# Shaping a nanobody for an actinomycete protein

How can one small binder satisfy a surface that mixes hydrophobic and aromatic side chains with charges of both signs? Covering nonpolar groups is usually helpful, but polar groups that lose their water need new partners. The target posing this problem is a pyridoxamine 5'-phosphate oxidase N-terminal domain-containing protein from Actinomycetes, and the binder is a 113-residue nanobody.

Target sequence: MADDTYDPRTLIADSSLGILATIRANGLPQLSPVTTVYDRDADTVLVSMTAGRAKTVNLRRDPRAAVEFTSADGYTWATAEGAVTLTGPGTEPDGPEVDALVEYYRRGAGEHPDWDEYRSVMVSDRRVLMTLHIERVYGEKLR

Starting nanobody: QVQLQESGGGLVQAGGSLRLSCAASGNTFRYDSSGWYRQAPGKEREFVAAIFLFGTTVYADSVKGRFTISRDNAKNTVYLQMNSLKPEDTAVYYCASDDGRYWGQGTQVTVSS

Here is the predicted structure of the unmutated complex.
Amino acid sequence: MADDTYDPRTLIADSSLGILATIRANGLPQLSPVTTVYDRDADTVLVSMTAGRAKTVNLRRDPRAAVEFTSADGYTWATAEGAVTLTGPGTEPDGPEVDALVEYYRRGAGEHPDWDEYRSVMVSDRRVLMTLHIERVYGEKLR
Amino acid sequence: QVQLQESGGGLVQAGGSLRLSCAASGNTFRYDSSGWYRQAPGKEREFVAAIFLFGTTVYADSVKGRFTISRDNAKNTVYLQMNSLKPEDTAVYYCASDDGRYWGQGTQVTVSS
């Protein structure tokens, strides 16, 4: 009898939309939808965000976070939680901070039709790459 | 400076179709999420549809199956195809980018019975 046929990492790997939970200064959660890339080899979840957003400010203060994923029918879900590192914002389009955002996009969407424009926009938008280092994964398949 | 400009609104009979467009001047939709919202007179602005960076779409229940959001990255434009329109779809439709950081000025859609 197979008691645990569901692996929550499967849903995480198959998803590109999750709900990120960060911790506000007052201790309440702040939740927002984010576009994710799962790196199975590193066991990390990658998210691009701008430096001035509430989620980014929260993560600089308190790096504890979780990302929740739910299937389209609502009966399968997974949560990844752990500590976050933030890379950027970079000031050089060809610098390592922007290189990391290029790799995030390449893994999630493939080749960008204009990488020079992409790199320039990452600098002007003050884009930051969030890396969630997964410490715990849990979830259920209810049907 | 990012500017979003909607077009394609107008008057249409119930059961008809319209296609809304939203063009960005300084922001490209292929770098962030984008969406459509609407506001009827005397009501709060409500979510209609979103398309996320890698193409995942989400719809309000009231428009599922009738409306389709899409994106043309080459033209830096997001579309809302509206089919089987009903009088309750009458509203000003707003394009938004980056989870509501940037908004267009809106385009009126009026559905007559």

All structures and outcomes here are computed, so they are plausible predictions that no measurement has verified. Each step modifies the template, meaning the best design so far. Numbering is sequential along each chain and follows no antibody scheme.

## 1. p.Phe54His

Binder Phe54, in CDR2, nestles among target Ser16, Thr35, Val37, Tyr104, Tyr105, Gly108 and Ala109. What does histidine do here?

Prediction: The replacement is computed to be strongly unfavorable. The variant has no reliable placement on the target; a smaller, more polar ring probably suits this largely nonpolar pocket poorly.

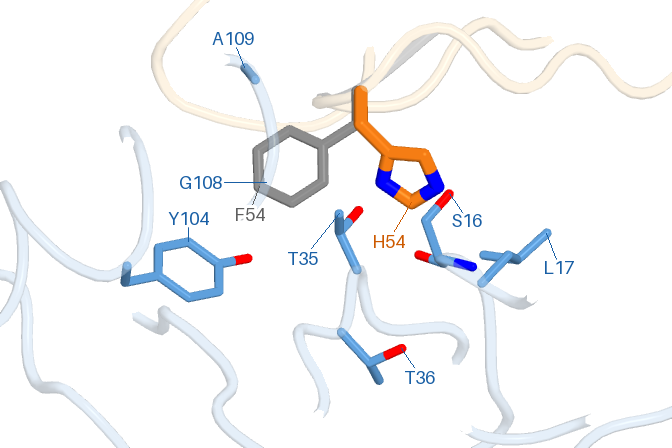
The p.Phe54His variant overlaid on the template's pose, with the old side chain gray, the new one orange and target residues including Thr35, Tyr104 and Ala109 blue. Throughout, dashed lines are the polar contacts of just the one model drawn; the text goes by what most predictions agree on, which may be fewer bonds.

## 2. p.Arg30Ile and p.Asp32Arg

In CDR1, binder Arg30 forms a salt bridge with target Glu117, and binder Asp32 with target Arg127. What if they become isoleucine and arginine?

Prediction: Predicted binding is essentially unchanged, and the template stays. Ile30 rests against target His112 and Pro113, while Arg32 pairs with target Asp125 but approaches the similarly charged Arg127. New and lost interactions may offset each other.

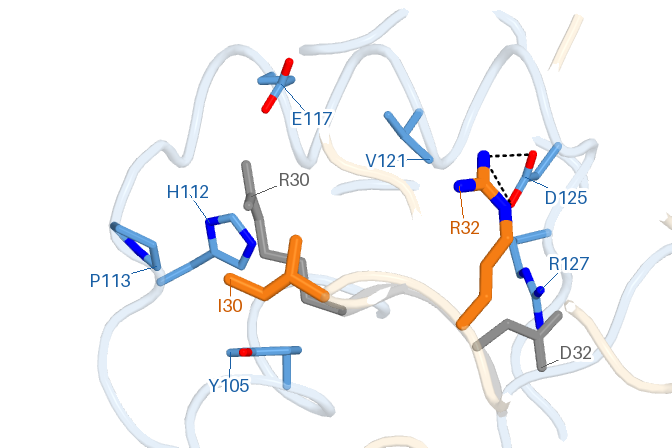
Replacements p.Arg30Ile and p.Asp32Arg near target His112, Pro113, Glu117, Asp125 and Arg127.

## 3. p.Tyr31Phe

Binder Tyr31 lies against target His112, Glu117, Tyr118 and Val121, hydrogen bonding to His112 and Glu117. What follows from removing its hydroxyl?

Prediction: The variant is a poorer predicted binder. Phenylalanine keeps the packing but loses the hydrogen bonds, suggesting that the hydroxyl contributes.

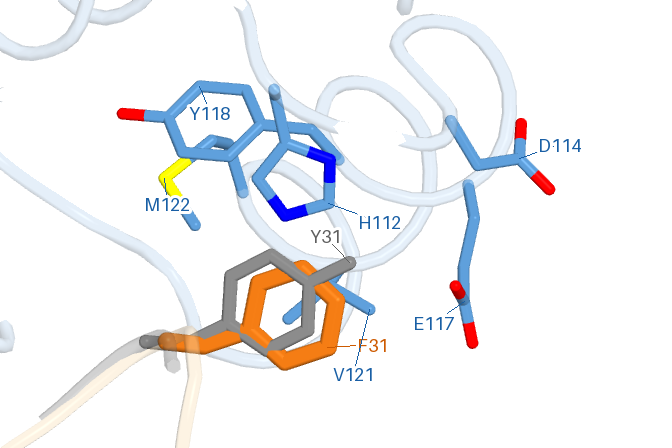
Replacement p.Tyr31Phe among target His112, Glu117, Tyr118 and Val121.

## 4. p.Arg30Gly and p.Asp98Glu

Binder Arg30 pairs with target Glu117, and Asp98 in CDR3 with target Arg53 and Arg127. How do glycine and a longer acid fare together?

Prediction: This is a predicted gain, and both replacements enter the template. Gly30 makes no lasting contact. Glu98 keeps the bridge to target Arg127 and forms a backbone hydrogen bond with Arg53, though it nears the acidic Asp125. Binder Asn27 gains a hydrogen bond to target Glu117. Neither replacement can be credited alone.

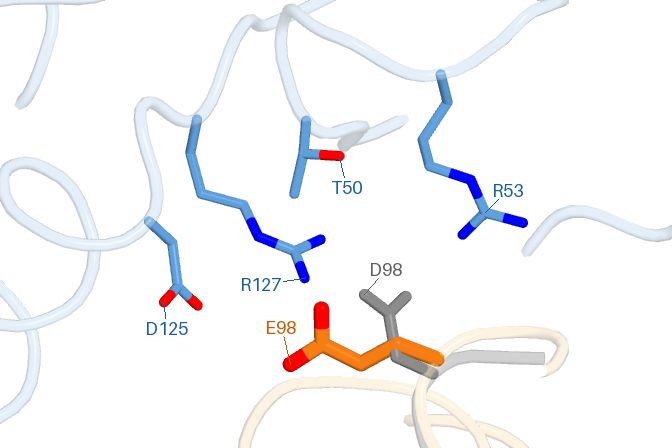
Replacement p.Asp98Glu beside target Thr50, Arg53, Asp125 and Arg127.

## 5. p.Asp32Thr

Binder Asp32 leans on target Arg127 and forms a salt bridge with it. How does neutral threonine compare?

Prediction: A large predicted loss follows. Thr32 only grazes the arginine, and unlike Arg32 in step 2 it finds no alternative salt bridge, which may explain the cost.

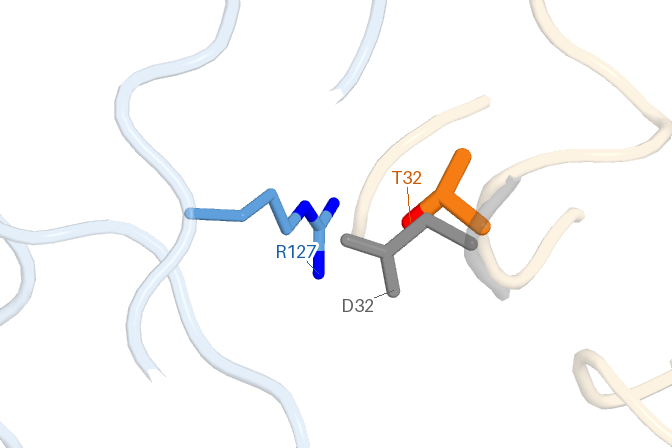
Replacement p.Asp32Thr next to target Arg127.

## 6. p.Leu53Gln

Binder Leu53, in CDR2, sits against target Thr35 and Tyr104. What is the effect of a polar amide here?

Prediction: Glutamine is computed to be unfavorable. It still touches target Thr35 but leaves Tyr104, apparently giving up packing without a compensating hydrogen bond.

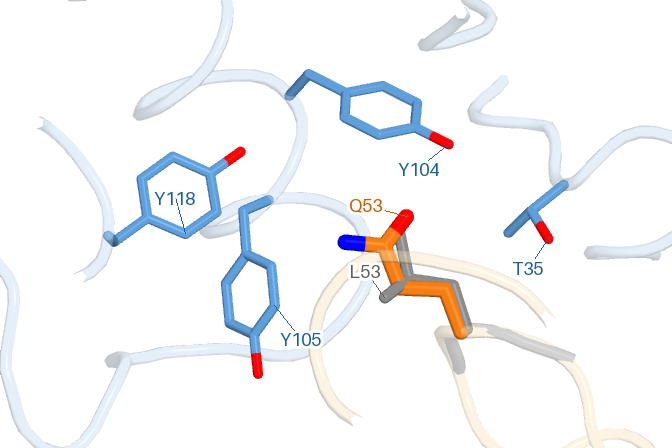
Replacement p.Leu53Gln with target Thr35, Tyr104, Tyr105 and Tyr118.

## 7. p.Phe54Asn

Binder Phe54 occupies the pocket lined by target Thr35, Val37, Tyr104, Tyr105, Gly108 and Ala109. What happens with asparagine?

Prediction: This is a much poorer predicted binder, with no dependable bound arrangement. As with histidine, the likely cause is the loss of a broad hydrophobic surface.

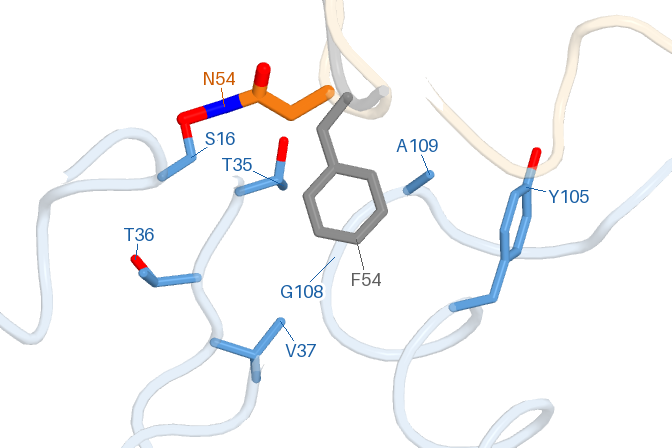
Replacement p.Phe54Asn near target Thr35, Val37, Tyr105 and Ala109.

## 8. p.Asn27Phe

Binder Asn27, in CDR1, hydrogen bonds to target Glu117 and touches Val121. How does an aromatic ring fare?

Prediction: The result is a predicted loss. Phe27 makes no persistent target contact, so the added hydrophobic surface seems to return nothing for the lost hydrogen bond.

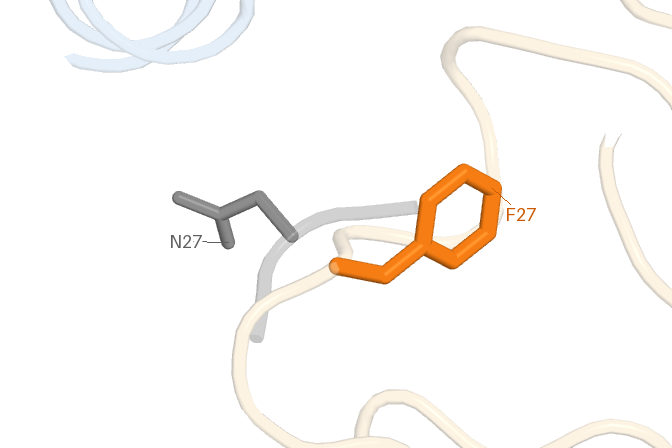
Replacement p.Asn27Phe, with the old binder overlaid on the new pose and no target residue near enough to draw.

## 9. p.Tyr31Thr

Binder Tyr31 now hydrogen bonds to target His112 and Glu117 and contacts Tyr118, Val121 and Met122. What if a short side chain carries the hydroxyl?

Prediction: Threonine is computed to be highly unfavorable. It retains target Tyr118, Val121 and Met122 but appears too short to reach His112 and Glu117.

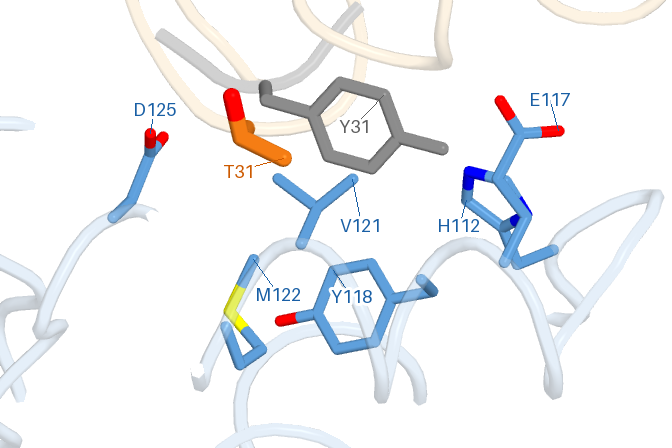
Replacement p.Tyr31Thr among target His112, Glu117, Tyr118, Val121 and Met122.

## 10. p.Tyr31His

Binder Tyr31 spans from target His112 to the helix bearing Tyr118, Val121 and Met122. How does histidine, both aromatic and polar, compare?

Prediction: The predicted loss is large. His31 keeps that helix packing and makes a backbone hydrogen bond with target Arg127, but loses His112 and Glu117. Its ring probably lacks tyrosine's reach.

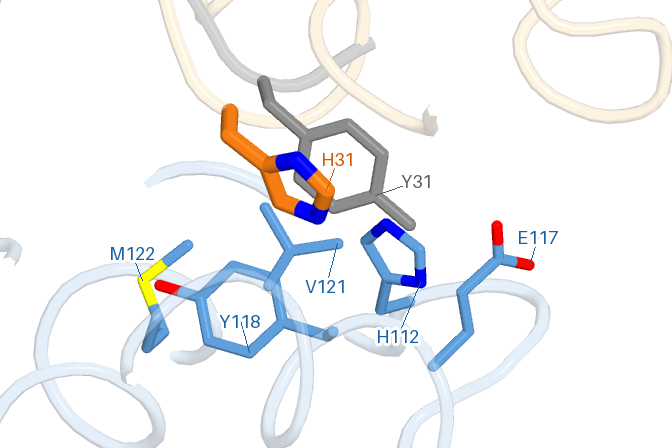
Replacement p.Tyr31His beside target His112, Glu117, Tyr118 and Met122.

## 11. p.Phe52Arg and p.Thr56Ser

In CDR2, binder Phe52 covers target Leu17 and Pro33, while binder Thr56 touches target Leu17 and hydrogen bonds to Ser16. What do arginine and serine bring?

Prediction: Together they make a far poorer predicted binder, whose position on the target is uncertain. Putting charge on a nonpolar patch is a plausible cause, but the replacements are not tested separately.

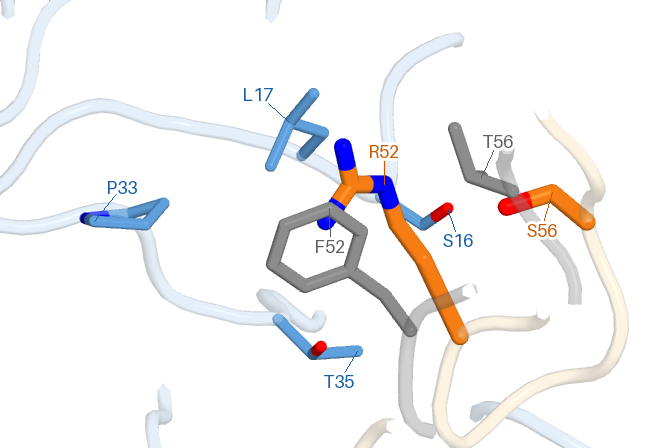
Replacements p.Phe52Arg and p.Thr56Ser near target Ser16, Leu17, Pro33 and Thr35.

## 12. p.Leu53Glu

Binder Leu53 still contacts target Thr35 and Tyr104. What happens when it becomes an acid?

Prediction: Glutamate is computed to be favorable and joins the template. It keeps both neighbors, adding a hydrogen bond to target Tyr104 and a backbone hydrogen bond with Thr35. A carboxylate accepts hydrogen bonds more strongly than an amide, which may explain the contrast with glutamine.

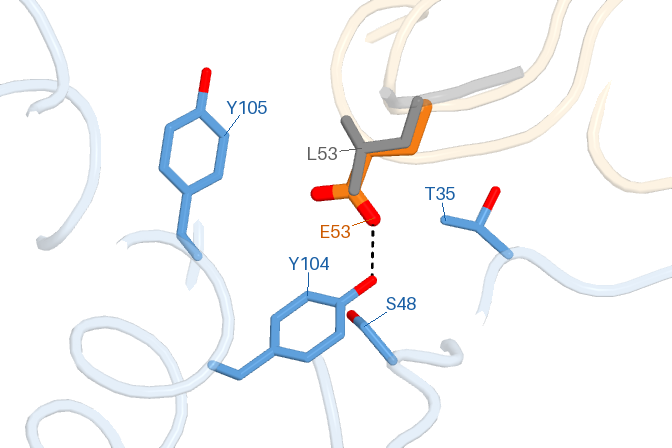
Replacement p.Leu53Glu with target Thr35, Ser48, Tyr104 and Tyr105.

## 13. p.Phe52Leu

Binder Phe52 lies across target Leu17 and Pro33. How does an aliphatic hydrophobe compare?

Prediction: Leucine brings a large predicted loss. It touches only target Leu17, and some CDR1 contacts also disappear. Aromatic faces stack well on proline, so the ring itself probably matters.

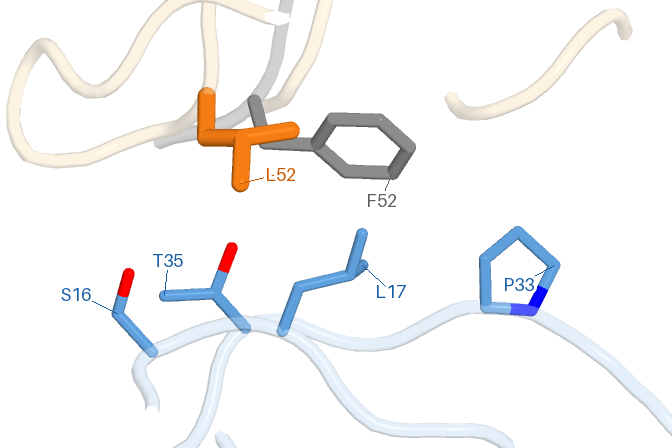
Replacement p.Phe52Leu beside target Leu17 and Pro33.

## 14. p.Thr28Val

Binder Thr28, in CDR1, touches target Val121 and hydrogen bonds to Asp125. What if a methyl replaces its hydroxyl?

Prediction: The variant is a poorer predicted binder. Despite its similar shape, Val28 holds no stable contact, suggesting that the hydrogen bond keeps this part of the loop against the target.

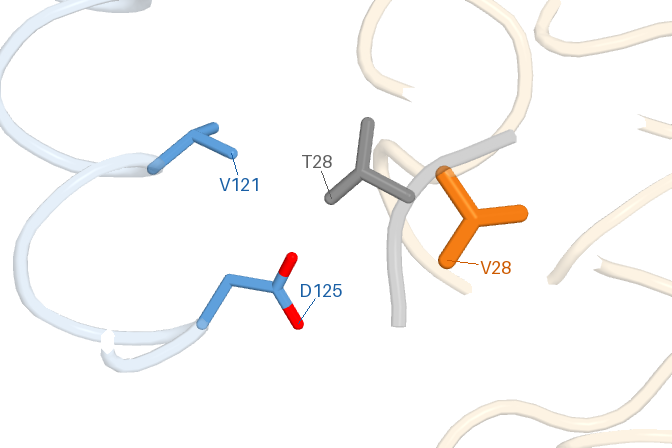
Replacement p.Thr28Val near target Val121 and Asp125.

## 15. p.Gly30Glu

Binder Gly30 has no regular partner on the target. What does glutamate do in its place?

Prediction: It gives a better predicted binder, which becomes the template. Glu30 merely brushes target Tyr105 and His112, so the contacts do not explain the gain.

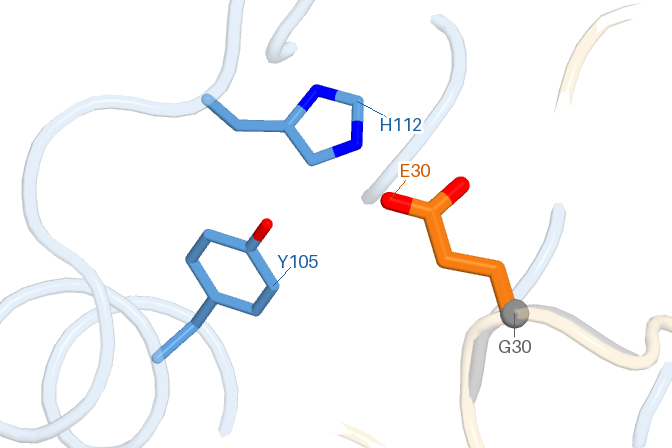
Replacement p.Gly30Glu with target Tyr105 and His112.

## 16. p.Asp99Glu

Binder Asp99, in CDR3, forms salt bridges with target Arg53 and Lys55. What does an extra methylene do?

Prediction: The change is computed to be about neutral and is not kept. Glu99 preserves the bridges and reaches target Pro33, while binder Glu53 loses its backbone hydrogen bond with target Thr35. Either acid seems to serve.

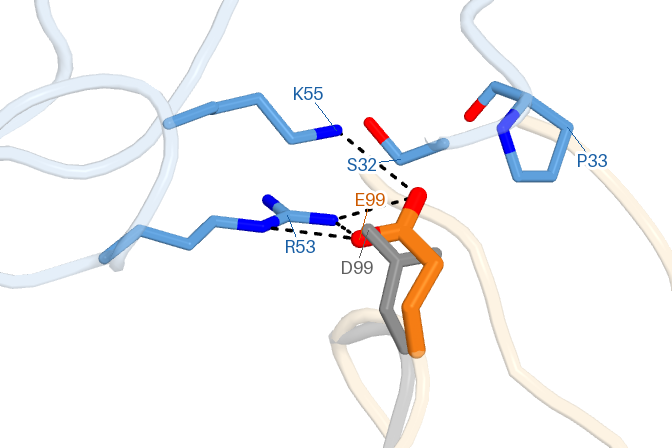
Replacement p.Asp99Glu among target Ser32, Pro33, Arg53 and Lys55.

## 17. p.Asp32Ser

Binder Asp32 now forms salt bridges with target Arg53 and Arg127. How does serine fare?

Prediction: It is computed to be strongly unfavorable. Ser32 scarcely reaches target Arg127 and the bridges vanish. As with threonine, a hydroxyl seems a poor substitute for charge pairing.

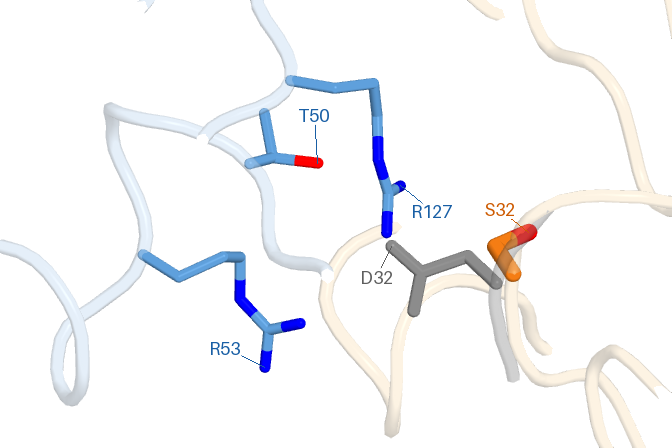
Replacement p.Asp32Ser near target Thr50, Arg53 and Arg127.

## 18. p.Gly26Ala

Binder Gly26, in CDR1, makes only glancing contact with target Asp125. What comes of adding a methyl group?

Prediction: Alanine gives a predicted loss. It has no sustained contact, and binder Thr28 loses its hold on target Val121 and Asp125. Glycine may allow a loop shape that alanine disfavors.

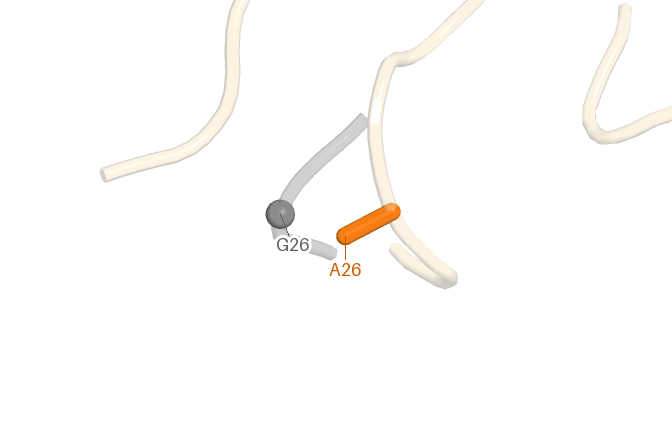
Replacement p.Gly26Ala, with the old binder overlaid on the new pose and no target residue within drawing range.

## Which design comes out best?

The template from step 15 is a far better predicted binder than the start, and its interface is modelled with confidence. It carries p.Arg30Glu (by way of glycine), p.Leu53Glu and p.Asp98Glu.

Final nanobody: QVQLQESGGGLVQAGGSLRLSCAASGNTFEYDSSGWYRQAPGKEREFVAAIFEFGTTVYADSVKGRFTISRDNAKNTVYLQMNSLKPEDTAVYYCASEDGRYWGQGTQVTVSS

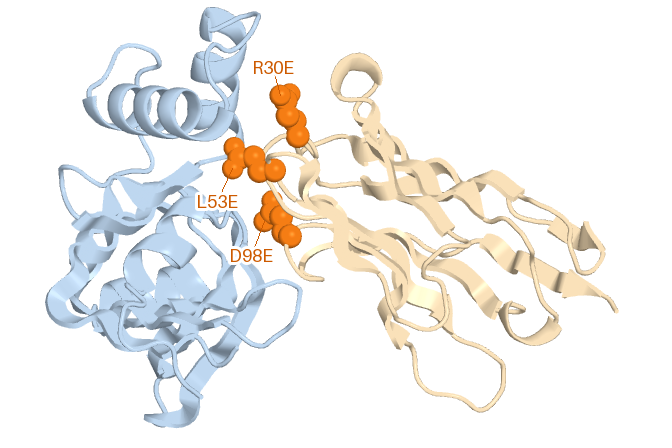
The final complex, with the target pale blue, the binder pale orange and side chains that differ from the start as orange spheres.

## What does this target want from a binder?

The predictions favor aromatic anchors on the binder: Phe54 in the pocket around target Val37 and Tyr104, Phe52 over target Leu17 and Pro33, and Tyr31 stretching from the target's Tyr118 helix to His112.

They also favor acids at binder positions 32, 98 and 99, facing the basic patch of target Arg53, Lys55 and Arg127. Hydrogen bonds from binder Glu53 to target Tyr104, and from binder Thr28 to target Asp125, appear to add support. Glutamate is preferred to glycine at binder position 30, for unclear reasons.

In the binder, the predictions argue against shrinking the aromatic anchors, placing a small neutral residue at 32 or glutamine at 53, making 27 or 28 hydrophobic, and exchanging Gly26 for alanine.